Engineer: A phenylalanine sits on a strand of our target, a BrnT family toxin, amid hydrophobic side chains bordered by lysines and arginines.

The target sequence is: MQLYEIIWKDQFIEKLAVKHGVRTDEVEEVLFSRSHVRKAQKGRIKGEDLYVAYGQTNAGRYLIIFFVRKNKTSALPISARDMTQSERRYYEQQT

The starting minibinder is: DPEMEKEAKRMLKELEVLKKKLEKMGMEEEKEIVEMIMKMLKKNNPVIKSPALKIGQDMKDFFSQ

Here is the predicted structure of the unmutated complex.
């Protein structure tokens, strides 16, 4: 999957920072890098399924990011956090 | 896993309430997101249910202020 644009909603930006300590630049680093991405759930609106991305920021932080695809090239992140130990093990097996 | 199934049923009830609140507020995109999470929670697969529970809690925290 190739993404060229991240669409942000202000509510999600604030919550990522407050609850998970995740900045928008960290999410963008992961989503524009060679992350491991899989479809998590088919949505009702065509082309707007829910995806999960596993990856590392430039500083090496392990993030799991949930986003809705808004078209072939755009993502709307709805949640992002540090990986759990089991999620990190899964991610490392994919690389 | 009976504990994960119990948590999924509780979260589904809570997300149903949230979905109706979002509908009343005209927040259709957020409602669609909640519906996708609810579908994940209904699947009989722990690999899907575990992250769905965490995302479901996030959505509640976003909109239950």

How do they meet?

Analyst: Every structure here, like every gain, loss or tie, is a computed estimate rather than a measurement. The binder's third helix covers that phenylalanine, Phe66, and reaches target Phe12. Its second helix lies against the target's strands, with glutamates pairing with target Lys9, Arg44 and Lys70.

Engineer: If the binder takes E30R and F62Y, does binding suffer?

Analyst: No, predicted binding improves greatly, and this design becomes the incumbent. On the second helix, position 30 trades a salt bridge with target Lys9 for a hydrogen bond to target Gln11. On the third, Tyr62 rests against target Phe12 and Lys15, as phenylalanine does. The mutations arrive together, so neither gets individual credit.

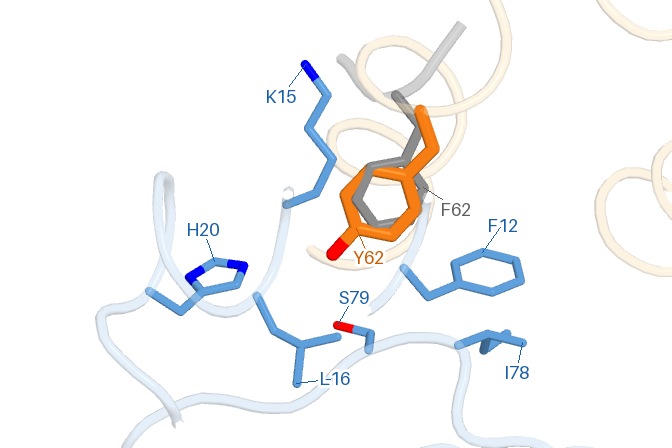
F62Y is shown with the old side chain gray, the new one orange, and target residues including Phe12 and Lys15 blue. Throughout, dashed lines are the polar contacts of just the one model drawn; only those that persist from model to model count as bonds in the text.

Engineer: Does K54F bind any differently from the incumbent?

Analyst: Yes, far more weakly by prediction, so the incumbent stays. Binder Lys54, on the third helix, lies against target Arg81. The phenylalanine design cannot be placed reliably, leaving no new contacts to explain the drop.

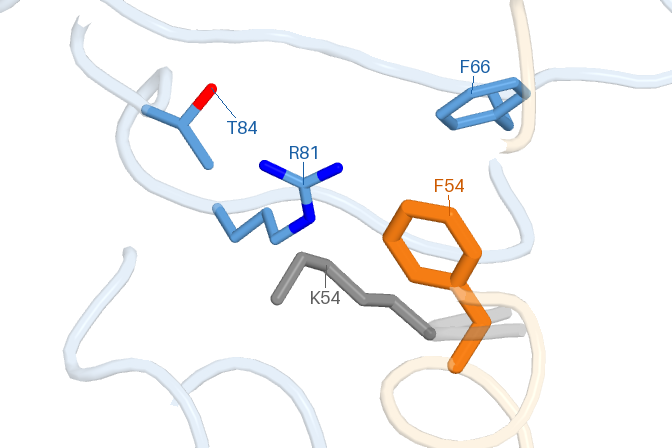
K54F is laid onto the earlier design's pose, beside target Phe66, Arg81 and Thr84.

Engineer: Is P51Y a gain, a loss or neutral for binding?

Analyst: A predicted gain, and it is carried forward. Binder Pro51, early in the third helix, touches target Phe66. Tyrosine keeps that contact, reaches target Ile64 and hydrogen-bonds to target Tyr54. Its ring probably covers the hydrophobic patch more fully. Meanwhile, binder Lys54 loses its contact with target Arg81.

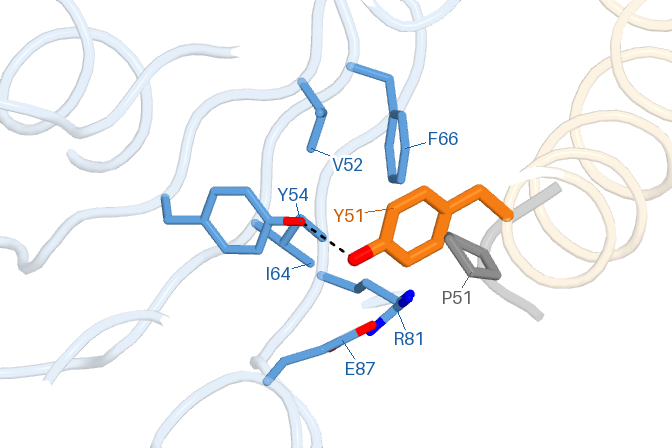
P51Y is shown with target Tyr54, Ile64 and Phe66.

Engineer: Would binding suffer with R30E and Y62D?

Analyst: Yes, it is expected to weaken, and neither is kept. Binder Glu30 regains the salt bridge to target Lys9, while binder Asp62 pairs with target Lys15 and still touches target Phe12. Those charge pairs may not repay the loss of an aromatic ring, though the two effects cannot be separated.

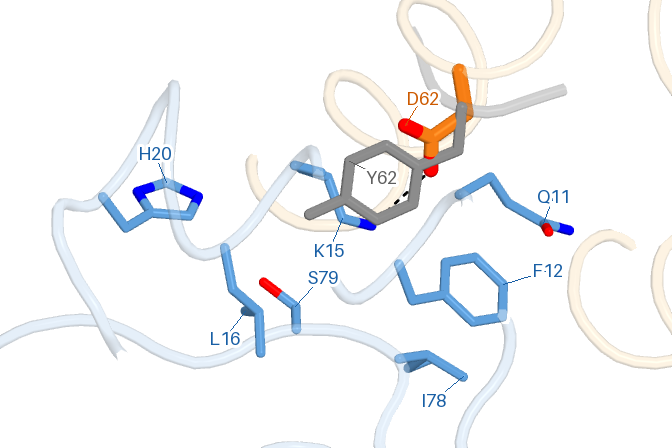
Y62D appears beside target Gln11, Phe12 and Lys15.

Engineer: Does Y51S change how well the binder holds on?

Analyst: Yes, modelled binding is weaker, so Tyr51 stays. Serine gives up the contacts with target Tyr54 and Ile64 and only grazes target Phe66. It seems too short to cover the patch and offers little in exchange.

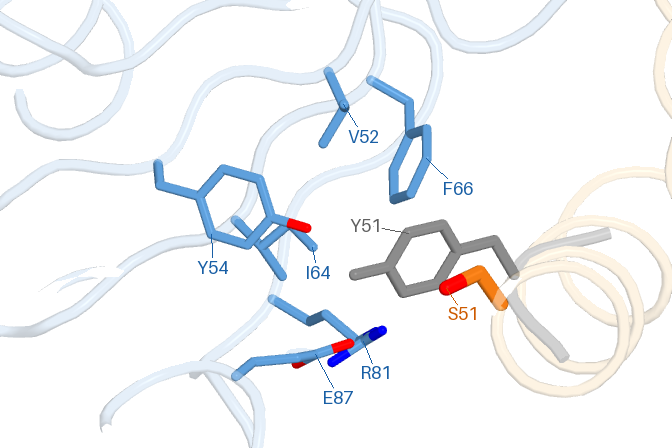
Y51S is drawn among target Tyr54, Ile64, Phe66 and Arg81.

Engineer: How would you label E29F with F63L: gain, loss or neutral?

Analyst: A large predicted loss, and both are dropped. In the incumbent, Glu29 on the second helix bridges target Lys9 and Lys70, and Phe63 on the third touches target Phe12. The new design has no dependable pose. Removing the acid between the lysines is a plausible cause, but so is losing the ring at 63.

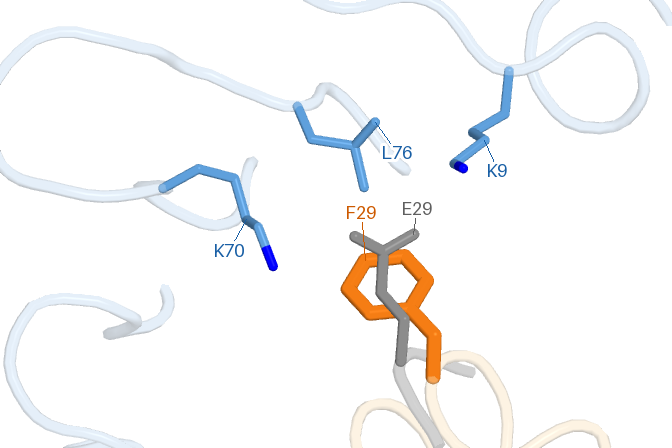
E29F is shown near target Lys9, Lys70 and Leu76.

Engineer: If M59F is made, is binding harmed?

Analyst: Yes, computed binding falls, so the third helix keeps Met59. Either side chain contacts target Phe12 and Ile78, but with the ring present, binder Phe63 loses target Phe12 and binder Glu32 loses part of its hold on target Arg44. Flexible methionine may accommodate its neighbours better.

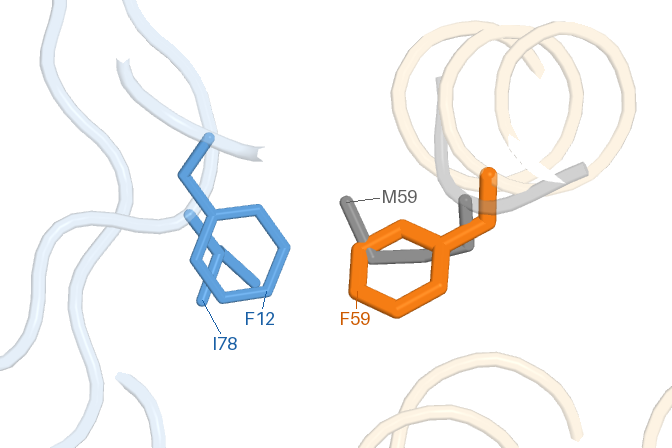
M59F appears with target Phe12 and Ile78.

Engineer: Would E29D bind any differently from the incumbent?

Analyst: Yes, more weakly in the prediction, and Glu29 remains. Aspartate keeps the charge but forms neither salt bridge, to target Lys9 or Lys70, merely brushing the latter. It is one methylene shorter, which suggests that reach matters here.

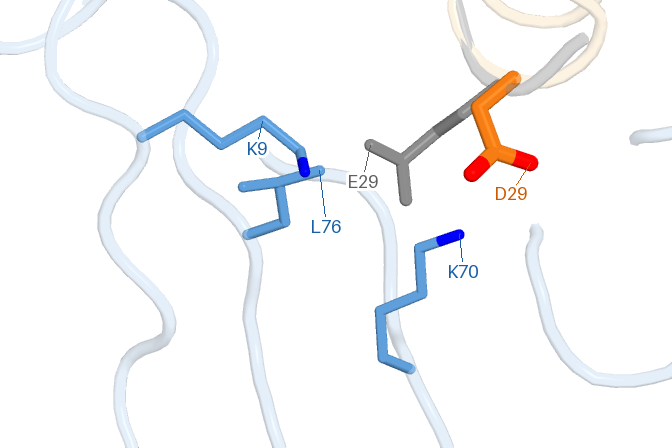
E29D is drawn beside target Lys9, Lys70 and Leu76.

Engineer: Gain, loss or neutral for Y51D?

Analyst: Neutral, with predicted binding about the same, so the incumbent stands. Aspartate loses target Tyr54 and Ile64 but still touches target Phe66 and forms a salt bridge with target Arg38. That pairing may offset both the missing ring and the nearby negative charge of target Glu87.

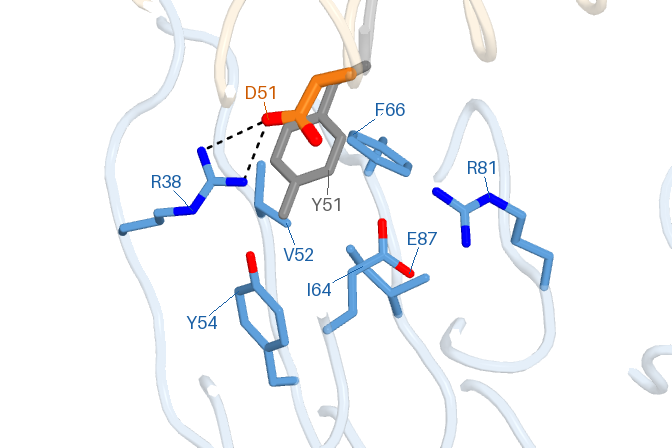
Y51D is shown with target Arg38, Tyr54, Phe66 and Glu87.

Engineer: Does binding suffer under Y51R together with Y62F?

Analyst: Yes, it is predicted to suffer badly, and neither is adopted. Binder Arg51 retains target Tyr54 and Phe66 but loses target Ile64. Binder Phe62 keeps target Phe12 and Lys15 and adds Leu16. These modest changes hardly explain so large a drop. A positive charge near the target's arginines may contribute, but neither mutation is isolated.

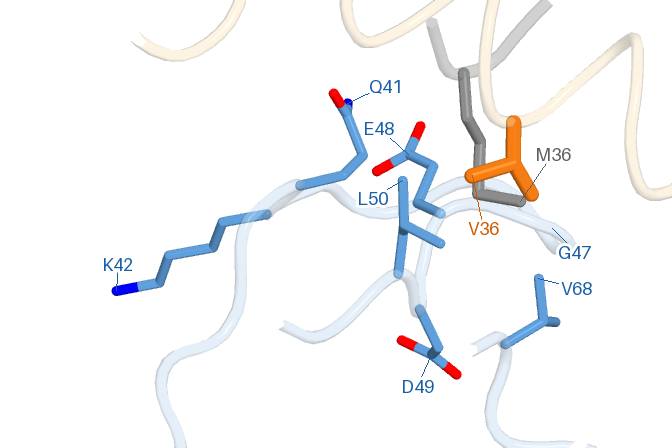
Engineer: Before going further, I need to correct my order: M36V comes ahead of that pair.

Analyst: It is compared with the same incumbent.

Engineer: Then does M36V bind any differently?

Analyst: Yes, far more weakly by prediction, so Met36 stays. From the second helix, methionine reaches target Gln41, Gly43, Asp49 and Val68. The valine design finds no convincing placement, perhaps because a short, branched side chain cannot span that surface and suits a helix less well.

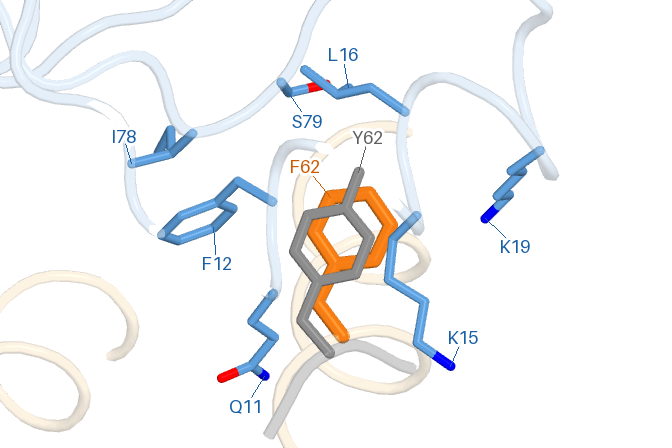
Y62F, from the pair with Y51R, is shown beside target Phe12, Lys15 and Leu16.

Engineer: Do M36Y and K39Y count as a gain, a loss or neutral?

Analyst: A large computed loss, and both are discarded. The binder shifts to a different pose. Its Tyr36 hydrogen-bonds to the backbone of target Glu48 and meets target Leu50, Val68 and Ile78, while position 39 leaves target Gln41 for Phe12. The original arrangement may not have room for these rings.

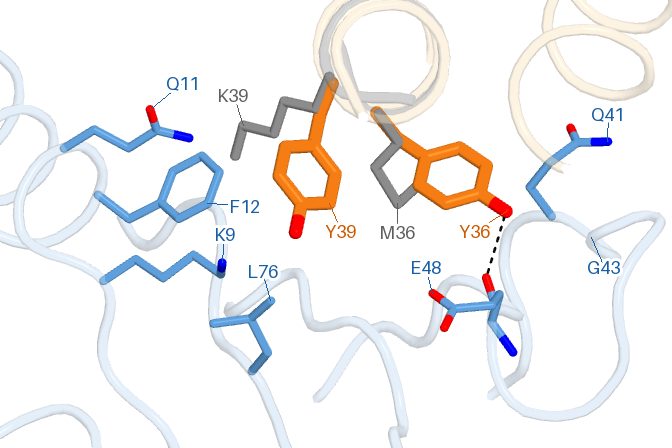
M36Y and K39Y are shown with the old binder laid onto the new pose, near target Phe12, Gln41 and Glu48.

Engineer: Would I33W with K39T hurt binding?

Analyst: Yes, predicted binding drops sharply, and the incumbent stays. On the second helix, binder Ile33 touches target Ile78, and tryptophan adds target Phe12, Val68 and Leu76. Binder Thr39 keeps the contact with target Gln41. However, binder Glu32 lets go of target Arg44 entirely, so the added bulk may displace the helix.

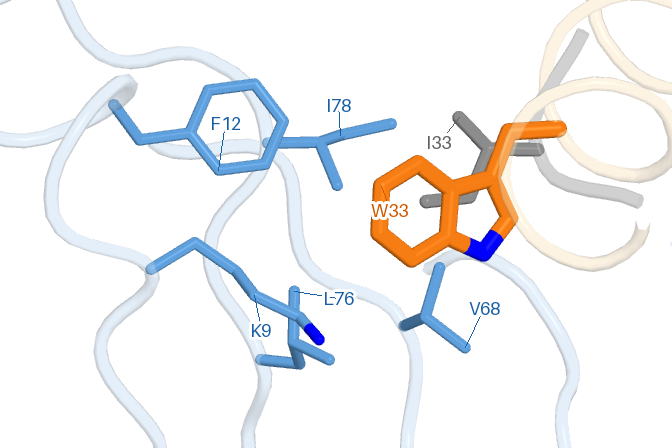
I33W appears among target Phe12, Val68, Leu76 and Ile78.

Engineer: Does Y62Q make any difference to binding?

Analyst: Yes, it is expected to be far weaker, so Tyr62 is retained. The tyrosine lies against target Phe12 and Lys15, whereas the glutamine design has no trustworthy pose. Together with the Y62D design, this suggests that the site prefers an aromatic ring.

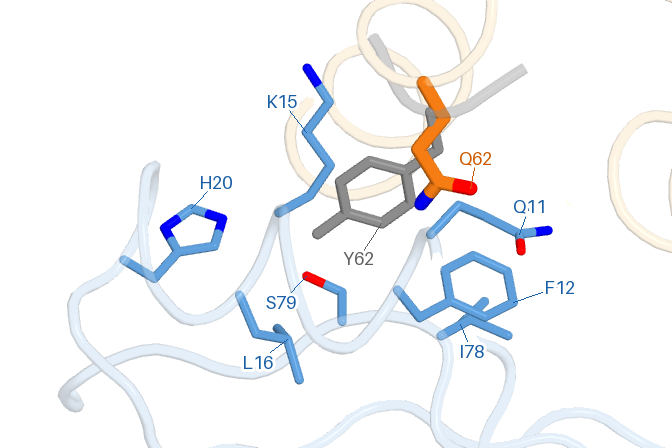
Y62Q is laid onto the earlier design's pose, beside target Phe12 and Lys15.

Engineer: Which label fits D58H: gain, loss or neutral?

Analyst: A large predicted loss, and Asp58 remains. This third-helix aspartate forms a salt bridge with target Lys19 and hydrogen-bonds to target His20 and Ser79. The histidine design cannot be positioned with confidence. A bulkier, mostly neutral ring probably cannot stand in for the carboxylate.

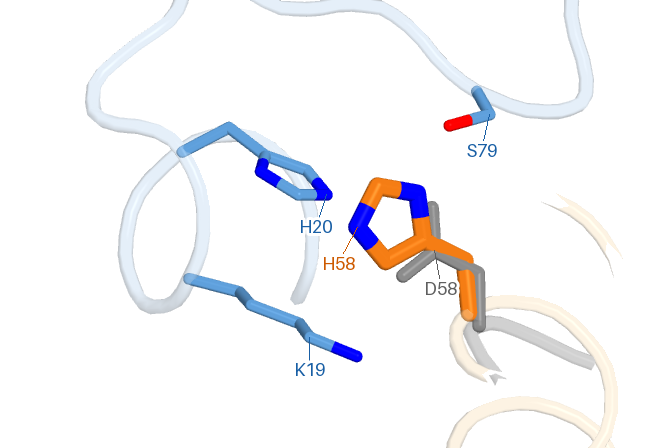
D58H is laid onto the earlier design's pose, with target Lys19, His20 and Ser79.

Engineer: If E32W and K39S are made, does binding suffer?

Analyst: Yes, modelled binding is much worse, and neither is kept. Binder Glu32 engages both the charge and the backbone of target Arg44, while tryptophan lies against target Ile45 and Val68 instead. Binder Ser39 scarcely reaches target Gln41. The new hydrophobic contacts apparently cannot replace what the pair removes.

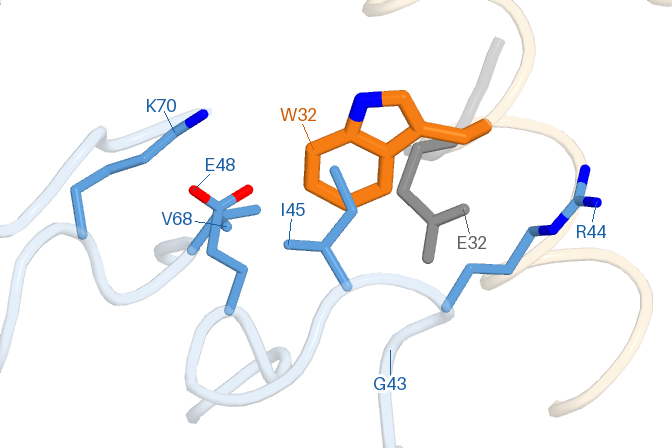
E32W is drawn with target Arg44, Ile45 and Val68.

Engineer: Does K54F, made on the present incumbent, change its binding?

Analyst: Yes, it is predicted to bind more strongly and becomes the incumbent. Binder Lys54 has no stable target contact here, while phenylalanine nestles against target His20, Phe66, Ala80 and Arg81. The earlier K54F design differs only in having proline at 51, so Tyr51 may seat the helix in a way that lets the second ring fit.

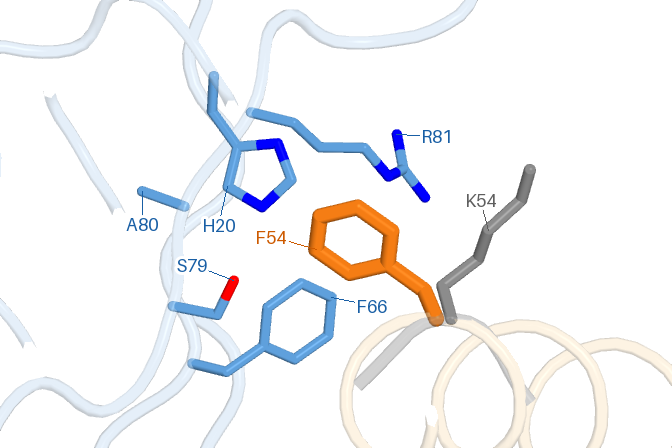
K54F is shown among target His20, Phe66, Ala80 and Arg81.

Engineer: Which design is best overall?

Analyst: The one carrying E30R, P51Y, K54F and F62Y. Its predicted binding is far better than the start's, and its interface is modelled with confidence.

Its sequence is: DPEMEKEAKRMLKELEVLKKKLEKMGMEERKEIVEMIMKMLKKNNPVIKSYALFIGQDMKDYFSQ

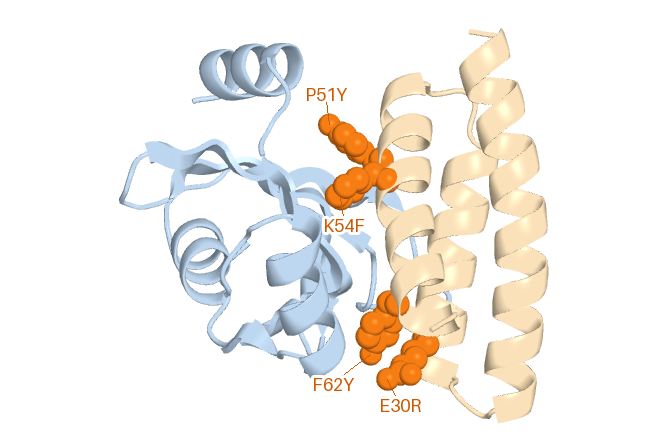
The whole final complex is shown with the target pale blue, the binder pale orange, and side chains that differ from the start as orange spheres.

Engineer: What does this target want from a binder?

Analyst: The predictions favor aromatic cover around target Phe66, from binder Tyr51 and Phe54. The ring at 54 helps alongside Tyr51 but hurts alongside Pro51. Before Phe54 is added, aspartate at 51 does about as well as tyrosine, while serine falls short. Near target Phe12, they favor a ring at binder position 62 and methionine over phenylalanine at 59. Binder position 36 appears to need methionine's flexible length.

They also favor acids that reach the basic rim: binder Glu29 for target Lys9 and Lys70, binder Asp58 for target Lys19, His20 and Ser79, and probably binder Glu32 for target Arg44. They argue against shortening Glu29 or removing those charges. Large aromatics at second-helix positions 29, 32, 33, 36 and 39 also look best avoided, though that evidence comes entirely from paired mutations.